Interviewer: A methionine lies on a strand in this site, with histidines clustered nearby. What protein is it part of?

Designer: Bacterial 6-carboxy-5,6,7,8-tetrahydropterin synthase, paired here with a 66-residue minibinder. Every structure and binding outcome we discuss is computed, with nothing measured in an assay.

Interviewer: The target sequence is: MKVGIVEHIDSMHSLPGHQKCGVPHGHTYKVEVTMDGPVTNGMVIDFDILKRETRAILKTFDHVNLNTILQYPSCENMCAEIHKNLKERIGSNGEHKLSIRIWEGDGKWAEITE

The starting binder is: DEELLRRLAKLARGNREAYEYQLKFYKNNKELMAQLSDEELVEMFAHFPKMRKMLFGTDEYDDDYR

Predicted complex (target, then binder):
């Protein structure tokens, strides 16, 4: 059974060495967090827990220059870092699978699926 | 600090919500933002749909930026 939440952050960054994207600019990112696992006592995971842990990770990315966090702050590298950090916070017993899709604007996304 | 805040207030064009939006970035990014020109600050903030709508009346943006 899959359940998910959606969060948004606004961040600025530059992509060093890129002709167009190498200058400072902003994005609104849509972060989709999906948990796939068994239903226990009516839930895969409590949405309040999933929201709390996701927001705790996203707080460090929100309204910052992403170049202070990541050497190359592409959508792909953001997705990988958010997935890693969130997995460490929630933990895993092998029955729950965490997936992250991060949208950079309306038409571009990167995804890690477990 | 005071000079950057005056520049941001000017760029917000009297729109309090736009100024408050800029301040969220200011709190974490003073050094970078102080190094940017007024034109560079406007262009950076114009990439956020909320800022475009507040300052320019449109939420259209260039989705080709990475």
């Amino acid at each position: 059974m899959k359940v998910g939440i959606v969060e948004h952050i606004d961040s600025m960054h530059s992509l060093p060495g890129h002709q167009k994207c190498g200058v400072p600019h902003g994005h609104t990112y849509k972060v989709e967090v999906t948990m796939d696992g068994p239903v226990t006592n009516g839930m895969v995971i409590d949405f309040d827990i999933l929201k709390r842990e996701t927001r705790a990770i996203l707080k460090t990315f929100d309204h910052v220059n992403l170049n202070t966090i990541l050497q190359y702050p592409s959508c792909e590298n953001m997705c990988a870092e958010i997935h890693k950090n969130l997995k460490e916070r929630i933990g895993s017993n092998g029955e729950h699978k965490l997936s992250i899709r991060i949208w950079e604007g309306d038409g571009k996304w990167a995804e890690i699926t477990e | 600090d005071e000079e950057l805040l005056r520049r941001l207030a000017k760029l917000a064009r009297g729109n309090r919500e736009a100024y408050e939006y800029q301040l969220k970035f200011y709190k974490n990014n003073k050094e970078l933002m102080a190094q940017l020109s007024d034109e560079e600050l406007v262009e950076m903030f114009a990439h956020f749909p909320k800022m475009r709508k507040m300052l320019f009346g449109t939420d259209e943006y260039d989705d080709d930026y990475r």

The binder's K27, on helix 2, has no stable target contact. Does K27R enhance affinity?

Designer: No, predicted affinity is comparable. Arginine finds no partner either, so the starting design remains the current lead.

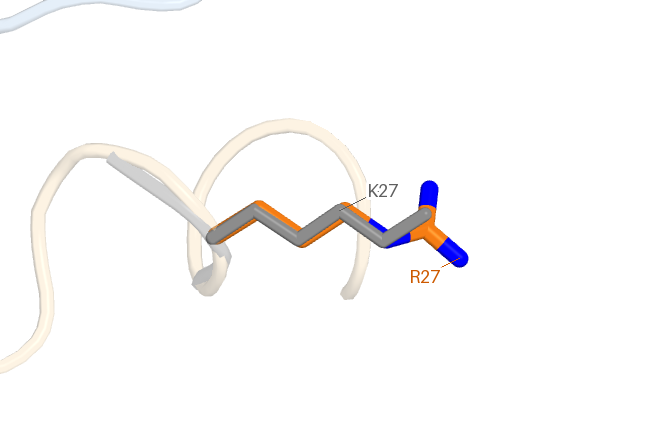
K27R, with no target residue near enough to draw; close-ups show old side chains gray, new ones orange and target residues blue. Only one of the repeated predictions is pictured each time, with dashes for its possible hydrogen bonds; the discussion ignores those that don't recur across predictions.

Interviewer: F25, on the same helix, rests against the target's D10, S11, M12 and H63. Describe the change with F25H.

Designer: Predicted affinity falls. Histidine loses S11, and its smaller, more polar ring probably fills the spot less well.

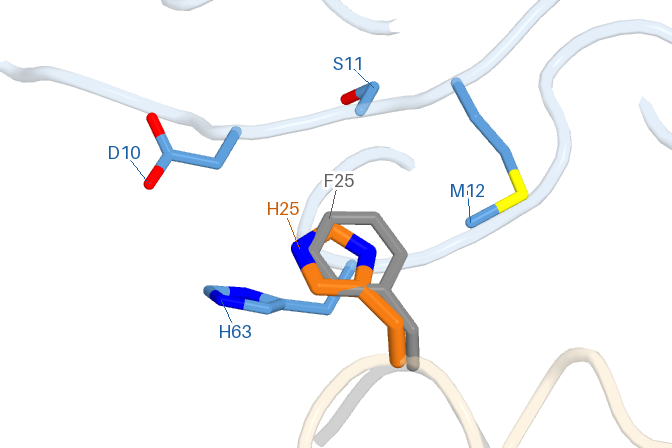
F25H with the target's D10, S11, M12 and H63.

Interviewer: Y61, in the binder's tail, hydrogen-bonds to the target's D106. Does Y61F help, hurt or neither?

Designer: It is predicted to be neutral. The ring lies against G105 and D106 without those bonds, so they seem dispensable.

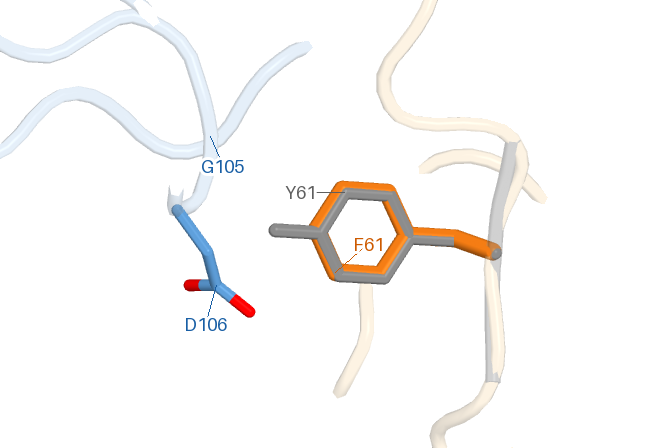
Y61F with the target's G105 and D106.

Interviewer: Back to F25, against the strand carrying the target's M12. Would F25Y hurt binding?

Designer: Yes, it's predicted to hurt badly. The mutant can't be placed reliably on the target. Perhaps this spot has no room for a hydroxyl, or dislikes polarity.

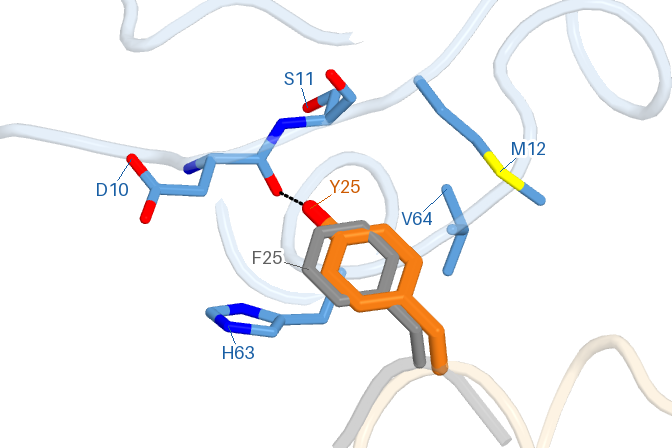
F25Y with the target's D10, S11, M12, H63 and V64.

Interviewer: On helix 2, Y21 hydrogen-bonds to the target's D10, and L32 touches its N65. Predict the outcome of Y21L with L32W.

Designer: Complex formation is predicted to be disfavoured. Tryptophan adds M12 and P24, but L21 only grazes the target, and the binder's N29 loses M12. Either replacement could be responsible.

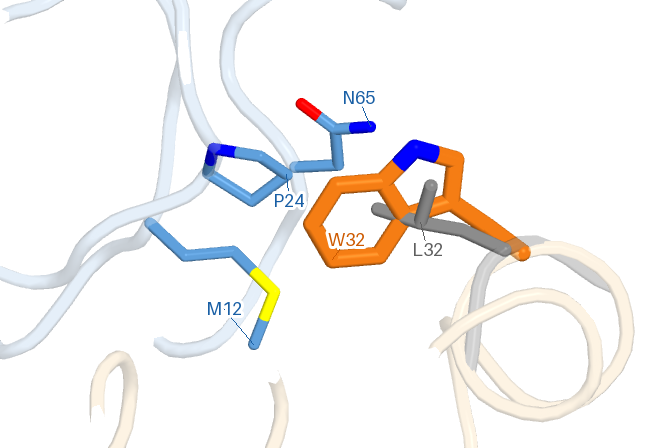
L32W with the target's M12, P24 and N65.

Interviewer: F48, in a binder loop, covers the target's D10, S11, G26 and H27, sharing that patch with F25. What does F25N with F48L do to the complex?

Designer: It greatly weakens the predicted complex, and no dependable arrangement emerges. Removing both rings probably strips the central contact, though their shares can't be separated.

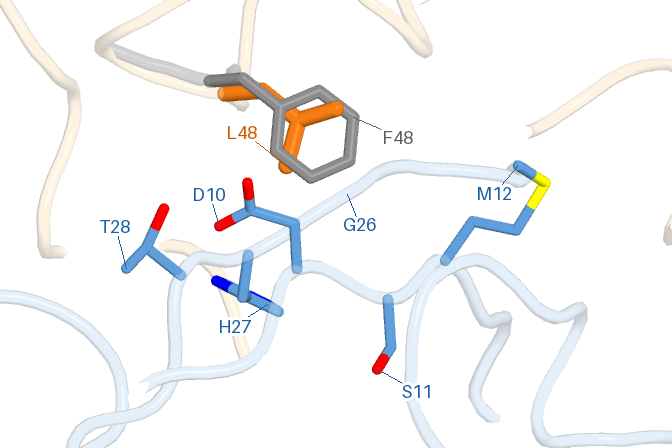
F48L with the target's D10, S11, M12, G26, H27 and T28.

Interviewer: L32 touches just the target's N65. Does L32F enhance affinity?

Designer: Yes, predicted affinity is enhanced, and this becomes the current lead. The ring also reaches M12 and P24. Covering those nonpolar side chains likely outweighs a hydrogen bond lost between the binder's N28 and the target's H63 backbone.

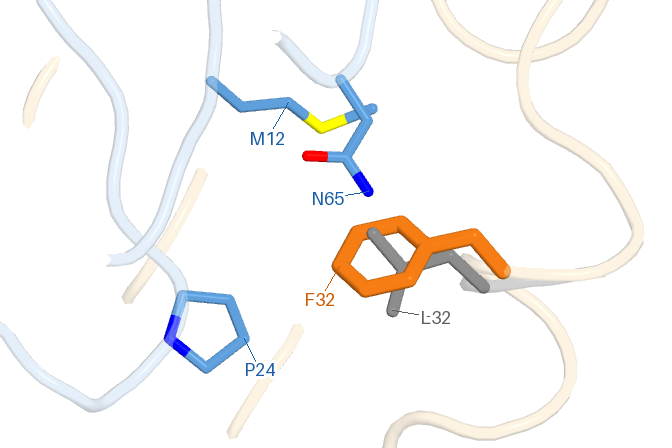
L32F with the target's M12, P24 and N65.

Interviewer: P49, on helix 4, skims the target's T28. Describe the change with P49Y.

Designer: Predicted affinity falls sharply. Tyrosine adds hydrogen bonds to T28 and D106, but the binder's F25, M44 and H47 lose contact with S11, P24 and H25, respectively. Proline's rigidity may help hold that region in position.

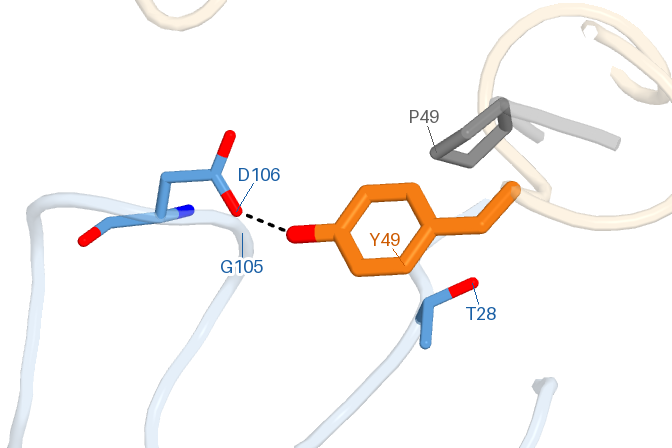
P49Y with the target's T28, G105 and D106.

Interviewer: Y21 bonds to the target's D10, while Y61 now only brushes G105 and D106. How do you rate Y21M with Y61F?

Designer: Neutral in the prediction, so the current lead stays. M21 leans on D10 and F61 on D106, suggesting neither hydroxyl matters much.

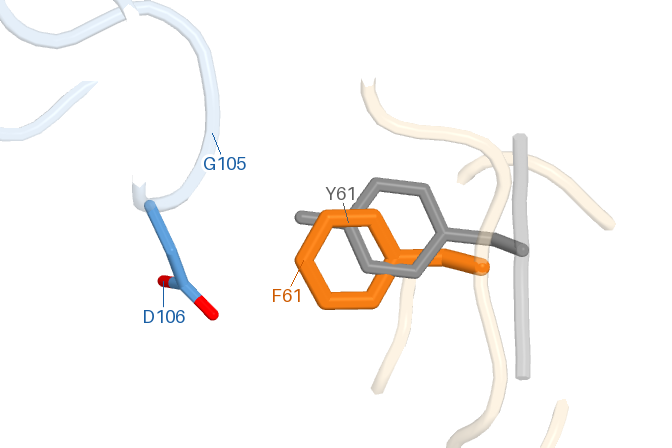
Y61F with the target's G105 and D106.

Interviewer: N28 grazes the target's H63 and V64, and E43, on helix 3, has no lasting contact. Would N28K with E43H hurt?

Designer: No, it should help, actually, and both carry forward. Lysine lies along H63 and V64 and hydrogen-bonds to the backbone of the target's D62. H43 skims V23, P24 and H25, while the binder's M44 gains a backbone bond to G26. Lysine's reach is a plausible reason, but neither replacement is tested alone.

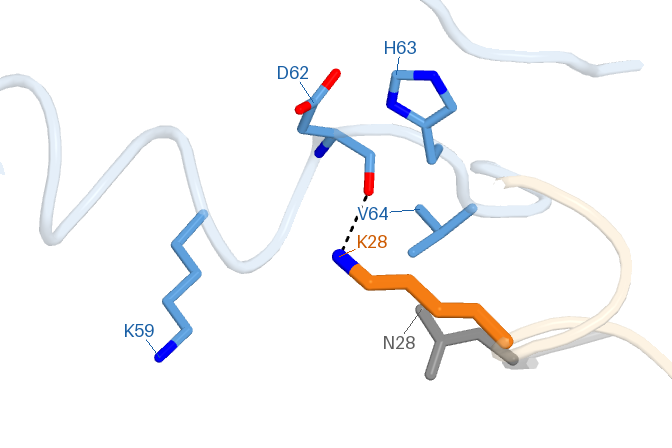
N28K with the target's K59, D62, H63 and V64.

Interviewer: The binder's terminal R66 forms salt bridges with the target's E76 and E104, and backbone hydrogen bonds with H13, H25 and H27. F48 covers the patch from D10 to H27. Predict F48N with R66M.

Designer: Complex formation is predicted to be strongly disfavoured. N48 loses its hold on the target. M66 keeps the H13 bond and touches H18 and C21, but has no charge for the glutamates. Either loss could be costly.

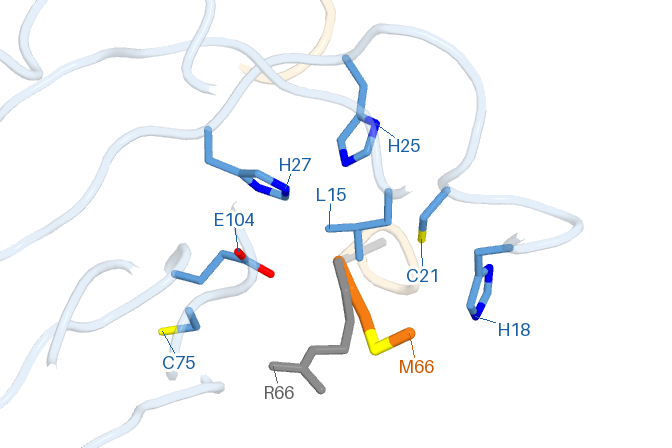
R66M with target residues including H18, C21, H25, H27 and E104.

Interviewer: F32 covers the target's M12, P24 and N65, and R66 pairs with its glutamates. What does F32H with R66F do?

Designer: It weakens the modelled complex severely, leaving no trustworthy placement. A nonpolar contact turns polar and a charge disappears, so both may contribute.

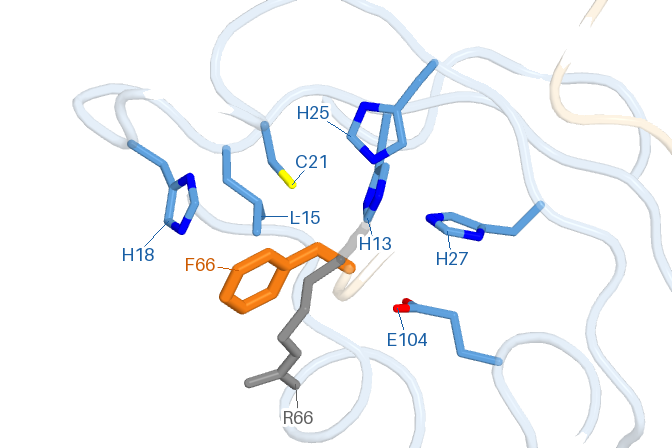
R66F with target residues including H13, H25, H27 and E104.

Interviewer: F32 spans the target's M12, P24 and N65, and L36, in a loop, brushes P24. Does F32M with L36I enhance affinity?

Designer: No, predicted affinity is diminished. Neither new residue holds P24, and the binder's M33 loses M12. Thinner coverage of that nonpolar patch may explain it.

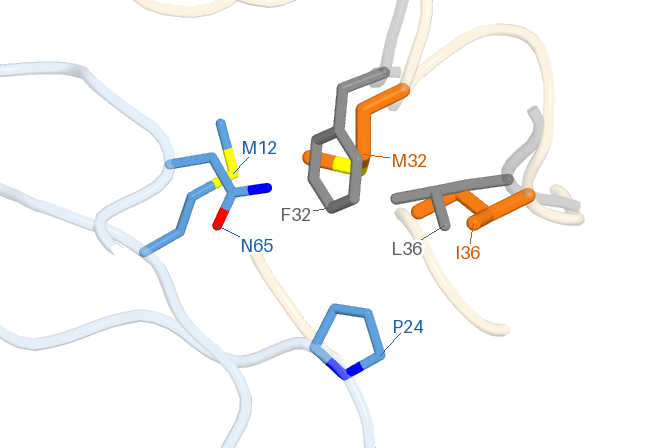
F32M and L36I with the target's M12, P24 and N65.

Interviewer: Describe the change with Y21F, at the tyrosine bonded to the target's D10.

Designer: Predicted affinity holds steady, and the current lead keeps tyrosine. The ring still touches D10, so the hydrogen bond appears optional.

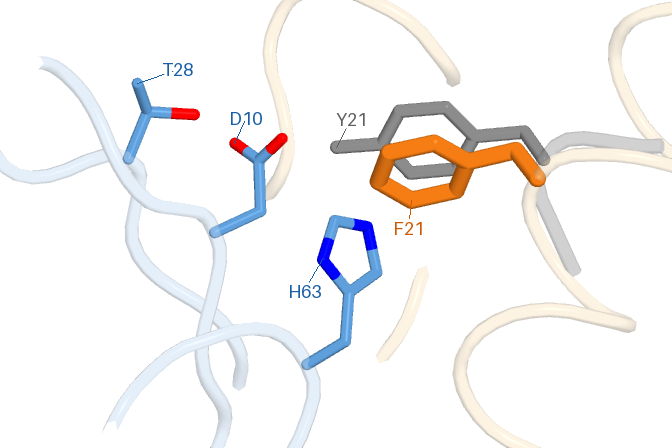
Y21F with the target's D10, T28 and H63.

Interviewer: N29 touches the target's M12 and V64 and hydrogen-bonds to the backbone of H63 and N65. F32 covers M12, P24 and N65. Rate N29M with F32L.

Designer: It hurts, by prediction. Methionine stays in contact but can't make those bonds, and leucine reaches only N65. Since L32F is favoured alone, reversing it likely accounts for part of this.

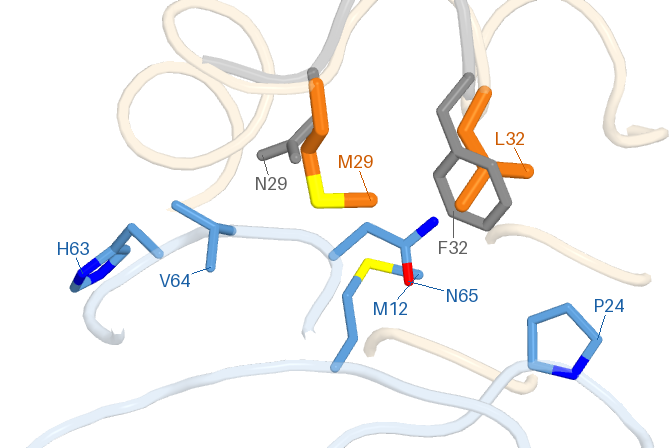
N29M and F32L with the target's M12, P24, H63, V64 and N65.

Interviewer: M44, on helix 3, sits against the target's M12, P24 and H25, with a backbone bond to G26. Y61 just brushes G105 and D106. Would M44I with Y61F hurt?

Designer: No, it's expected to help, and this mutant becomes the current lead. I44 touches the same side chains without the G26 bond, F61 has no stable contact, and the binder's K28 gains a bond to the target's K59 backbone. Y61F alone was neutral earlier, which hints at the stiffer isoleucine, but the contacts don't clearly explain the gain.

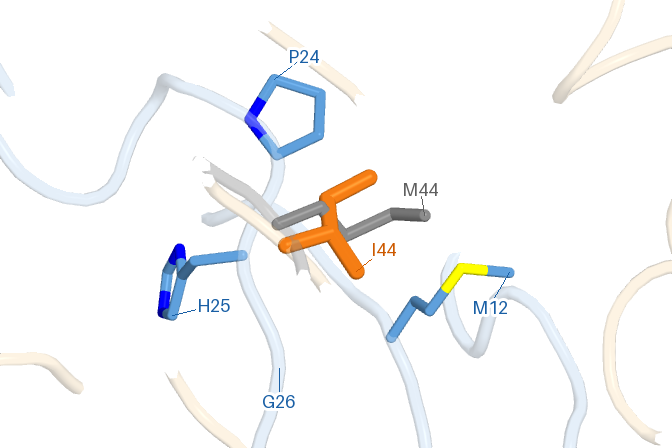
M44I with the target's M12, P24, H25 and G26.

Interviewer: K28 now bonds to the backbone of the target's K59 and D62, and F32 still covers M12, P24 and N65. Predict K28D with F32V.

Designer: Complex formation is predicted to be heavily disfavoured. D28 only grazes V64, and V32 hardly reaches M12 and N65. Both are probably too short, and aspartate can't donate lysine's hydrogen bonds.

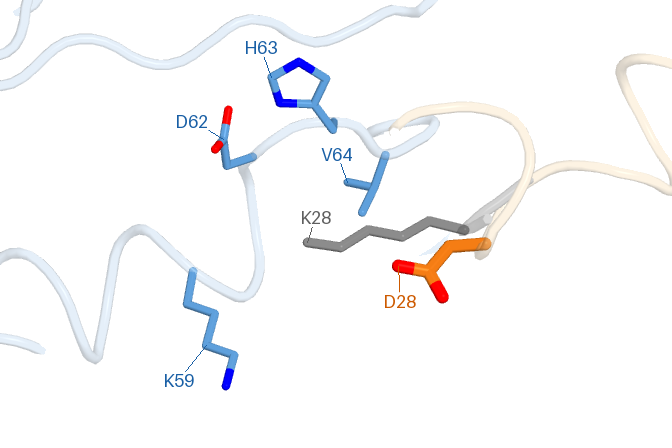
K28D with the target's K59, D62, H63 and V64.

Interviewer: Which design is best overall?

Designer: The one carrying N28K, L32F, E43H, M44I and Y61F. It is predicted to bind far better than the start, with a confidently modelled interface.

Its sequence is: DEELLRRLAKLARGNREAYEYQLKFYKKNKEFMAQLSDEELVHIFAHFPKMRKMLFGTDEFDDDYR

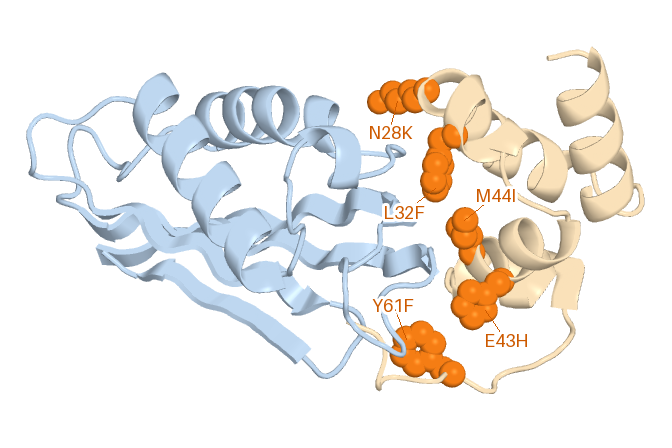
The final complex, with the target pale blue, the binder pale orange and side chains that differ from the start as orange spheres.

Interviewer: What does this target want from a binder?

Designer: The predictions favor nonpolar cover around the target's M12, P24 and the neighbouring strands: phenylalanine at binder positions 25 and 32, with F48 and I44 alongside. They favor hydrogen-bond donors, K28 and N29, facing the target's backbone from K59 to N65, and a terminal arginine reaching E76 and E104. Support for positions 28, 29, 44, 48 and 66 comes only from paired replacements.

Positions 21, 27 and 61 tolerate conservative replacements. The predictions argue against polar rings at 25, tyrosine in place of P49, and combinations that shrink the central rings or remove the arginine's charge.